User: Which surface of this bacterial thioesterase domain-containing protein does my minibinder cover?

Target: MDTVSAAGLDDEGTALFHRTMPFTERLGIEVLRHSRELVVARLAHDASLCTLGGALHGGVLMSLADSAAAVCAFLNLPEGAQGTTTIESKTNFLRPVRGGHATASARPLHAGGRVIVVETEVRDDEGHLVAKVSQSQAVLRA

Starting design: SNPTPEELKKMSLKELQEVAKQLAQRYIKDEGQRAEGLRLADEIDSMALLRFAILYIIRAKAEGYPVGGILFALIQTFAALAAARRAQ

Backbone model:
């Protein structure tokens, strides 16, 4: 499910992110697509988000990936679930981002009744893999 | 039938809460979650967040998504935001 504006942004997805996770608005995260199968979100390189040497801070990349995975899991909630909680997130940082955008693509690897696992790839504007994230979420029930 | 975006813009806070509760009655199948969703919908104090949740669920249902869990999570999140604002 996605709604794409003339600029290629998913306005409904961006609103979902910002209204359920206000931190994503503070980071300037925009959504390009959101569905049960795939969530695509990005943020722009900005001096305020950098670490020493002008690359995007690793924590910013982790926050982008965590947010995309959270929505991916949200859209895959089984009937009767109250929500999820993250029990593990592992990031391998593979390449710096020194300009343009970092774009996260989150996909469900497993969507069960008790655990949802989301795999997220973060890429730069040239398509290079800059980070790979695996995130496991417990399904919360009444 | 479902309200249009234009109709939702004209609704009061109470009317928007009632629409959210009608959706909860319709789509949340688990009895406990449905009862909690009805209670929490009255605690959401933002017309903009209620309009967003209502429109989102209408569109998600039209696209074939099972919306009960999504609706409960939106109601719960937006009620929690309202509670956090009151505590400040």
């Amino acid at each position: 499910m996605d709604t794409v504006s003339a600029a290629g942004l998913d306005d409904e997805g961006t609103a979902l992110f910002h209204r359920t996770m206000p931190f994503t608005e503070r980071l300037g995260i925009e959504v390009l697509r959101h569905s049960r199968e795939l969530v695509v979100a990005r943020l722009a390189h900005d001096a305020s988000l950098c670490t020493l040497g002008g690359a995007l801070h690793g924590g910013v990349l982790m926050s982008l990936a965590d947010s995309a995975a959270a929505v991916c899991a949200f859209l895959n909630l089984p009937e009767g679930a109250q929500g999820t909680t993250t029990i593990e997130s592992k990031t391998n940082f593979l390449r710096p981002v020194r300009g343009g955008h970092a774009t996260a693509s989150a996909r469900p690897l497993h969507a069960g009744g008790r655990v949802i696992v989301v795999e997220t790839e973060v890429r730069d504007d040239e398509g290079h893999l800059v980070a790979k994230v695996s995130q496991s979420q417990a399904v919360l029930r009444a | 039938s479902n309200p249009t975006p234009e109709e939702l813009k004209k609704m009061s806070l109470k009317e928007l809460q009632e629409v959210a509760k009608q959706l909860a009655q319709r789509y949340i199948k688990d009895e406990g979650q449905r009862a909690e969703g009805l209670r929490l919908a009255d605690e959401i104090d933002s017309m903009a967040l209620l309009r967003f949740a209502i429109l989102y669920i209408i569109r998600a249902k039209a696209e074939g998504y099972p919306v009960g869990g999504i609706l409960f999570a939106l109601i719960q999140t937006f009620a929690a935001l309202a509670a956090a604002r009151r505590a400040q």

Reply: Binder helices 4 and 5 cover a largely helical patch, where the target's hydrophobic L16 and F74 are bordered by charged E12 and R19 and polar Q82. All structures and outcomes here come from computation, with nothing measured in a laboratory.

User: What does E63->Y do?

Reply: It comes out far behind in the prediction. The helix 4 glutamate rests against target M1, whereas the tyrosine variant cannot be placed reliably. The ring may be too bulky here.

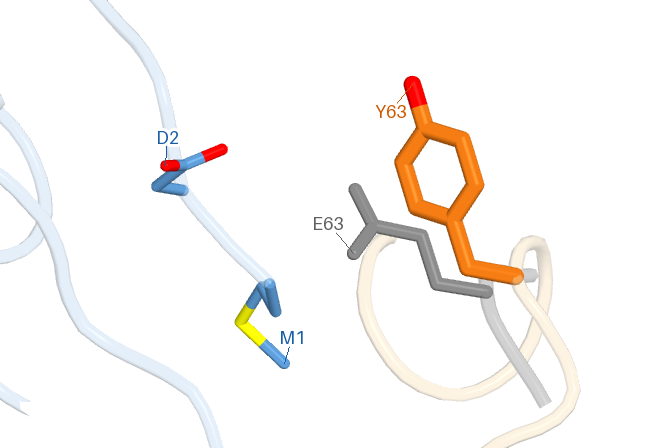
E63->Y laid onto the earlier pose near target M1 and D2, with the old side chain gray, the new one orange and target residues blue. Only one of the repeated predictions is pictured each time, with dashes for its possible hydrogen bonds; the description keeps to bonds found in a majority of the models.

User: And I70->K?

Reply: Binding is much less likely, by the model. Isoleucine on helix 5 meets target F74, and lysine leaves no dependable pose, plausibly because burying a charge against that ring is costly.

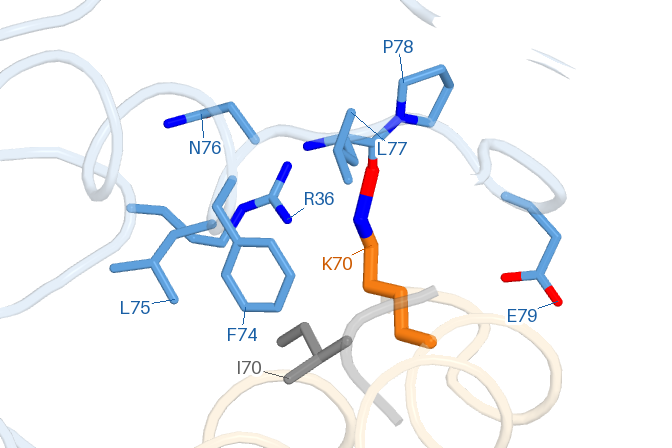
I70->K near target F74, L75 and L77.

User: What about I70->M?

Reply: This variant comes out far ahead in the prediction and becomes the working design. Methionine keeps target F74 and also reaches L75, suggesting that a flexible hydrophobic chain fits better. Binder Y56 and Y65 pick up target F74 and L75 respectively, and binder K29 forms a salt bridge with target E79, although binder Q33 releases target G80.

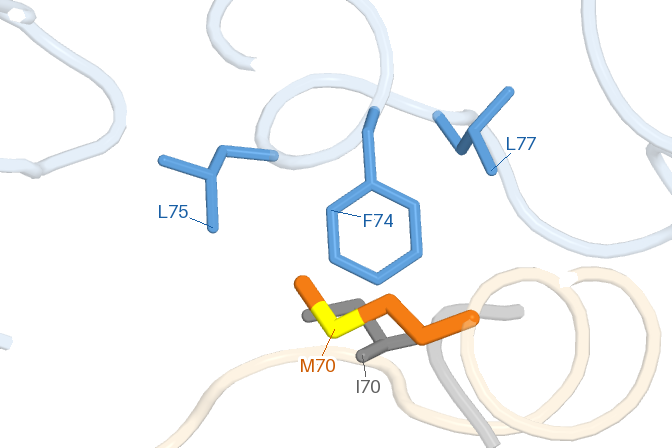
I70->M beside target F74, L75 and L77.

User: How does F78->Y fare?

Reply: The prediction puts it far behind. Phenylalanine on helix 5 lies against target R19 and T20; with tyrosine, the pose is uncertain. There may be no room or partner for the added hydroxyl.

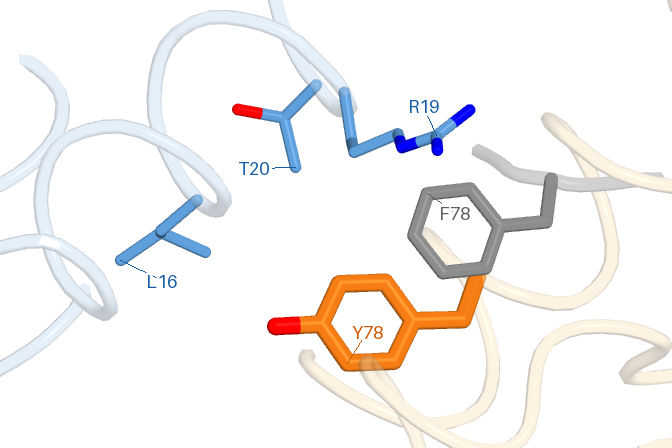
F78->Y with target L16, R19 and T20.

User: And L74->H?

Reply: By the model, it is much less likely to bind. The binder's helix 5 leucine touches the target's F74, and histidine yields no convincing complex, perhaps because it is too polar for this patch.

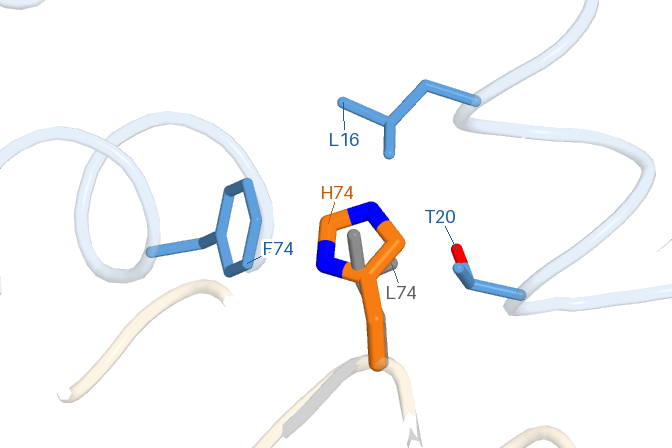
L74->H laid onto the earlier pose near target L16, T20 and F74.

User: What happens with M70->I/F72->Y?

Reply: The pair falls far behind in the prediction. On helix 5, isoleucine keeps target F74 but loses L75, while either ring at binder position 72 touches target Q82. The salt bridge to target E79 also goes. Giving up methionine probably hurts, but the tyrosine's effect is not isolated.

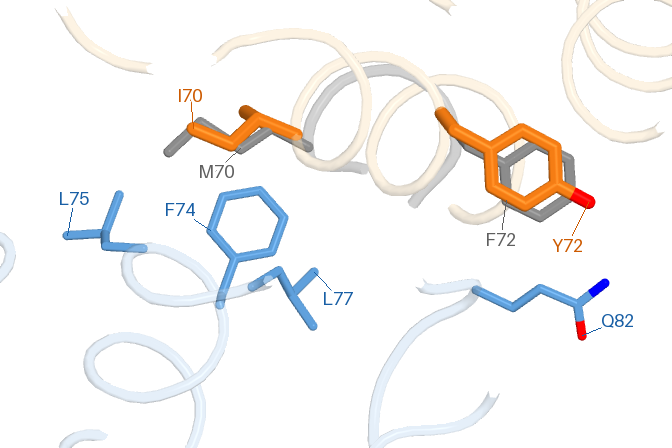
M70->I/F72->Y with target F74, L75 and Q82.

User: What about A48->D?

Reply: It comes out ahead in the prediction and is carried forward. Alanine on helix 4 only grazes target R19, whereas aspartate pairs with that positive charge in a salt bridge. Binder R59 also gains packing against target E12.

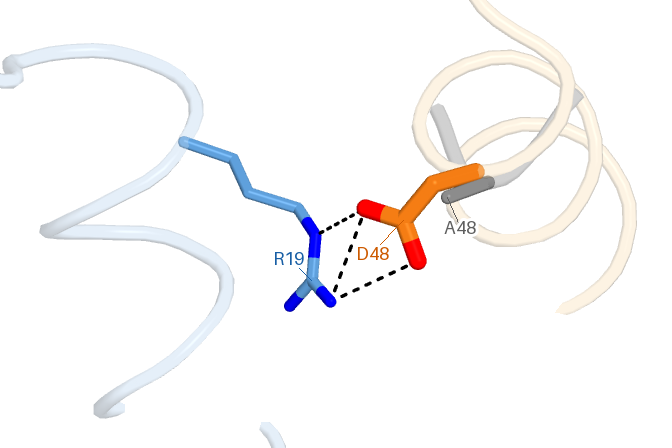
A48->D beside target R19.

User: And Y65->V?

Reply: This variant is far less likely to bind, by the model. The tyrosine, in the loop between helices 4 and 5, touches target R36 and L75 and hydrogen-bonds to the R36 backbone. Valine offers neither that reach nor a hydroxyl, and no reliable pose emerges.

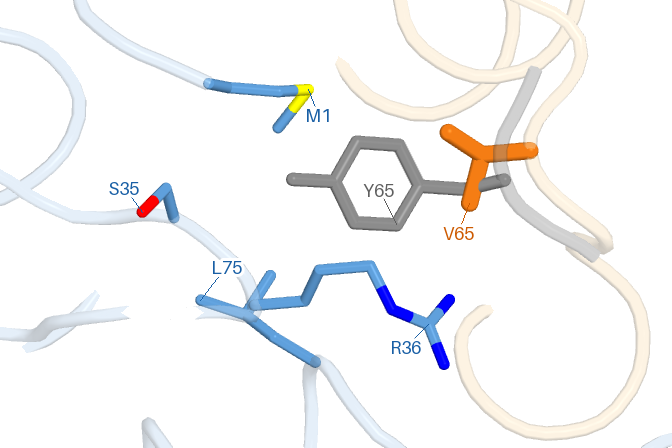
Y65->V laid onto the earlier pose near target S35, R36 and L75.

User: What does Q33->T do?

Reply: It moves far ahead in the prediction and joins the working design. Glutamine on helix 3 touches target Q82 and A142. Threonine stays against Q82 and adds a hydrogen bond to it, so the shorter chain seems to place its polar group better.

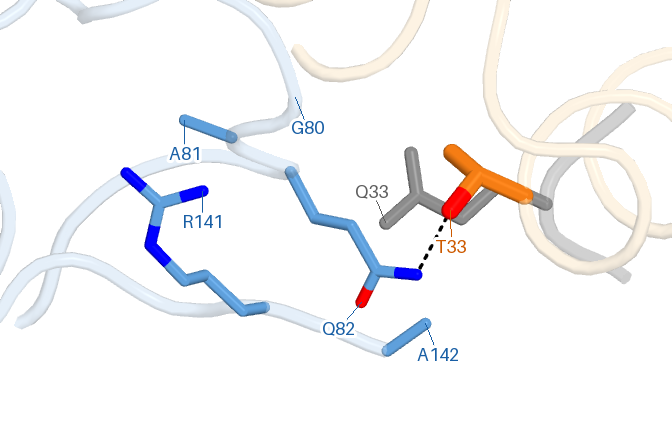
Q33->T with target A81, Q82 and A142.

User: How about Y65->F?

Reply: The model makes binding much less likely. Phenylalanine still touches target R36 but loses the backbone hydrogen bond and the contacts with target M1 and L75. In this design, the hydroxyl may hold the ring in position.

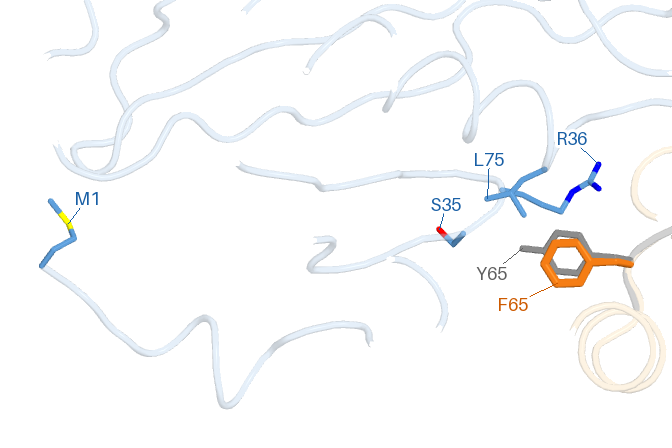
Y65->F near target M1, R36 and L75.

User: And G69->F/A73->T?

Reply: Together they land far behind in the prediction. On helix 5, phenylalanine leans on target L77, which glycine only skirts, and threonine retains alanine's contact with target F74. However, binder Y56, E63 and Y65 lose target F74, M1 and L75 respectively. Added bulk may shift the binder, though neither substitution can be blamed alone.

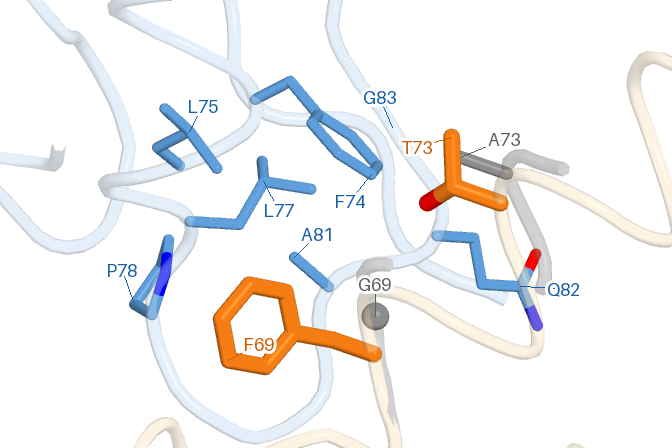
G69->F/A73->T with target F74, L77 and Q82.

User: What about R26->K/M70->I?

Reply: This pair is much less likely to bind, by the model. Binder position 26, on helix 2, makes no lasting target contact with either residue. Here methionine touches target F74 and isoleucine both F74 and L75, while binder Y56 loses F74. The result fits the earlier preference for methionine, but the contacts explain it poorly, and lysine may contribute.

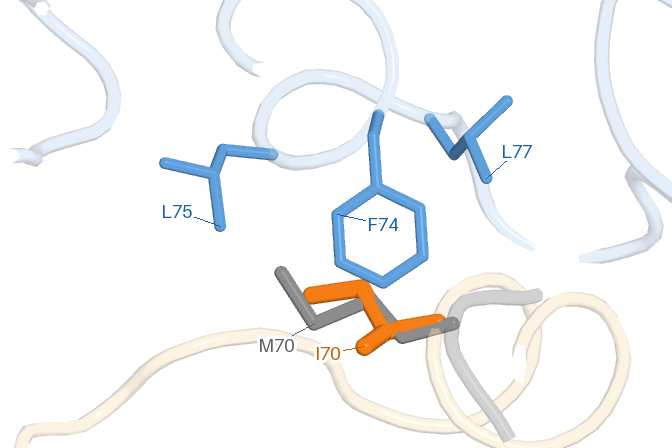
M70->I beside target F74, L75 and L77.

User: And F78->Y on the current working design?

Reply: Again it trails far behind in the prediction. Phenylalanine's packing against target R19 and T20 gives way to an uncertain pose, so the intervening substitutions do not appear to accommodate the hydroxyl.

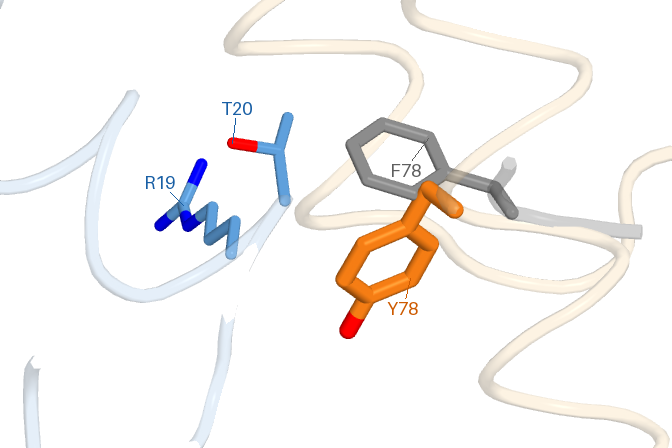
F78->Y near target R19 and T20.

User: What about F78->G?

Reply: It comes out behind in the prediction, though less severely. Glycine gives up target R19 and T20, and binder D48 loses its salt bridge, while binder L81 gains target P22. A gap here seems easier to tolerate than an extra hydroxyl.

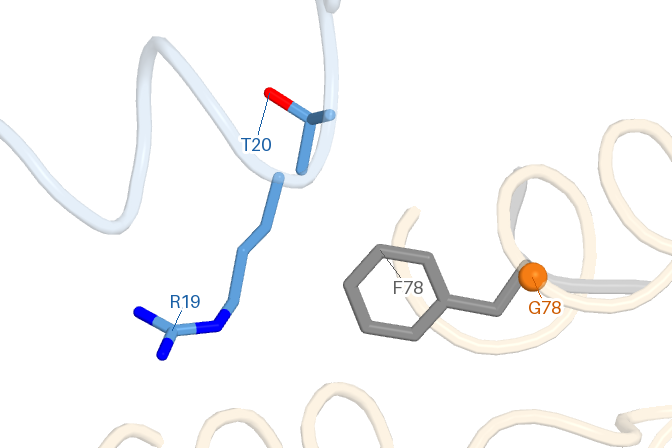
F78->G near target R19 and T20.

User: How does A60->R/L81->Q fare?

Reply: It is more likely to bind, by the model, and both substitutions are kept. On helix 4, an alanine that brushes target M1 becomes an arginine salt-bridged to target E12. On helix 5, a leucine that skims target R19 and P22 becomes a glutamine hydrogen-bonded to the R19 backbone. Either or both could account for the gain.

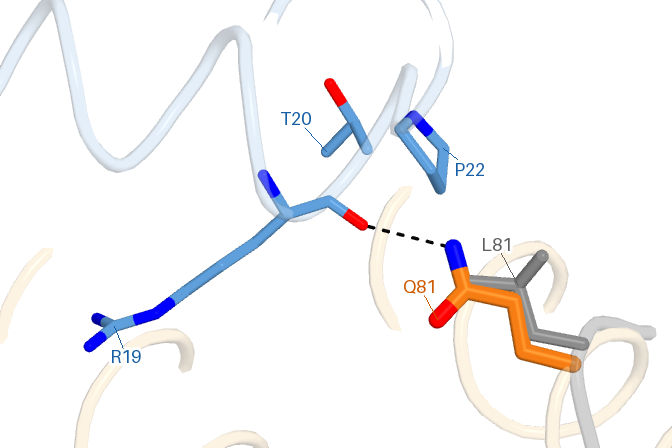
L81->Q with target R19, T20 and P22.

User: And A73->Q?

Reply: It comes out about level in the prediction, so alanine stays. Glutamine keeps target F74 and adds contact with target G83 and a hydrogen bond to the target's T84 backbone. These additions bring no evident benefit, and the contacts do not say why.

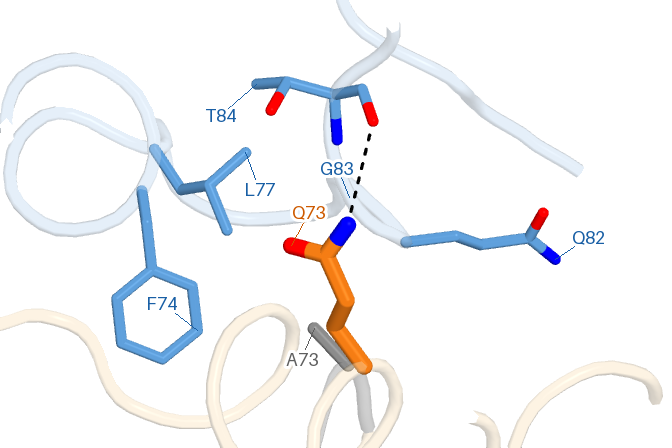
A73->Q beside target F74, G83 and T84.

User: What does L49->G do?

Reply: The prediction is essentially unchanged, and leucine is retained. On helix 4 it rests against target R19, which glycine scarcely reaches, and binder F78 also loses target T20. Those contacts seem dispensable here.

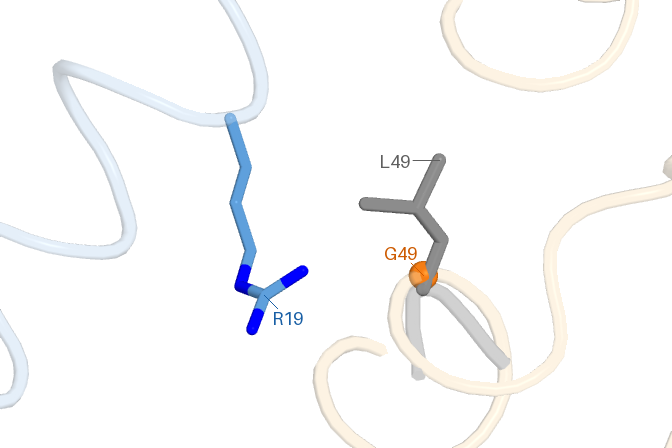
L49->G beside target R19.

User: And Y65->T?

Reply: It is about as likely to bind, by the model, and tyrosine stays. Threonine loses the backbone hydrogen bond and only brushes target R36 and L75. The contacts do not explain why it is tolerated when valine and phenylalanine are not, though the working design has since acquired R60 and Q81, which might lessen its reliance on this loop.

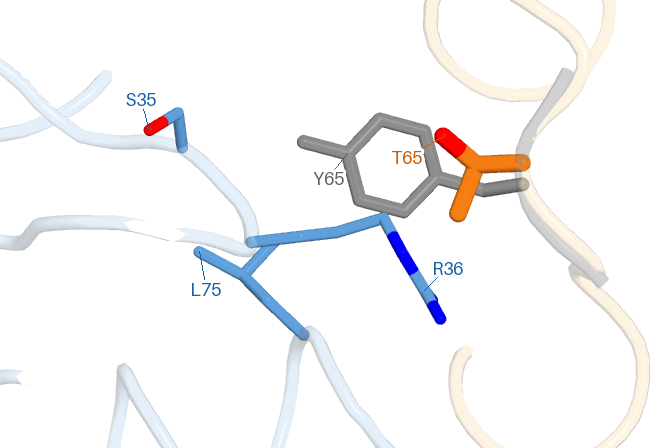
Y65->T near target S35, R36 and L75.

User: Which design is best overall?

Reply: The one carrying Q33->T/A48->D/A60->R/I70->M/L81->Q comes out far ahead of the start in the prediction, with a confidently modelled interface.

Final design: SNPTPEELKKMSLKELQEVAKQLAQRYIKDEGTRAEGLRLADEIDSMDLLRFAILYIIRRKAEGYPVGGMLFALIQTFAAQAAARRAQ

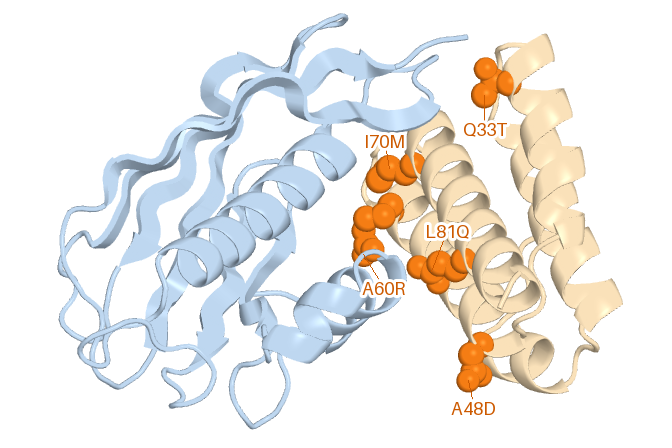
The final complex, with the target pale blue, the binder pale orange and side chains that differ from the start as orange spheres.

User: So what does this target want from a binder?

Reply: The predictions favor a hydrophobic center: binder M70 and L74 against target F74, and binder F78 against target R19 and T20. The binder's aromatic F52 and Y56 cover target L16, though no variant tests them.

Around that center, they favor matched polar partners: binder T33 for target Q82, and binder R60 and Q81, tested only together, for target E12 and the R19 backbone. Aspartate is also preferred to alanine at binder position 48, although its salt bridge is not among the final contacts.

On the binder, the predictions argue against lysine or isoleucine at 70, histidine at 74, tyrosine at 63 or 78, glycine at 78, and enlarging 69 and 73 together. At 65, they support tyrosine, or threonine in the final design, and caution against valine and phenylalanine.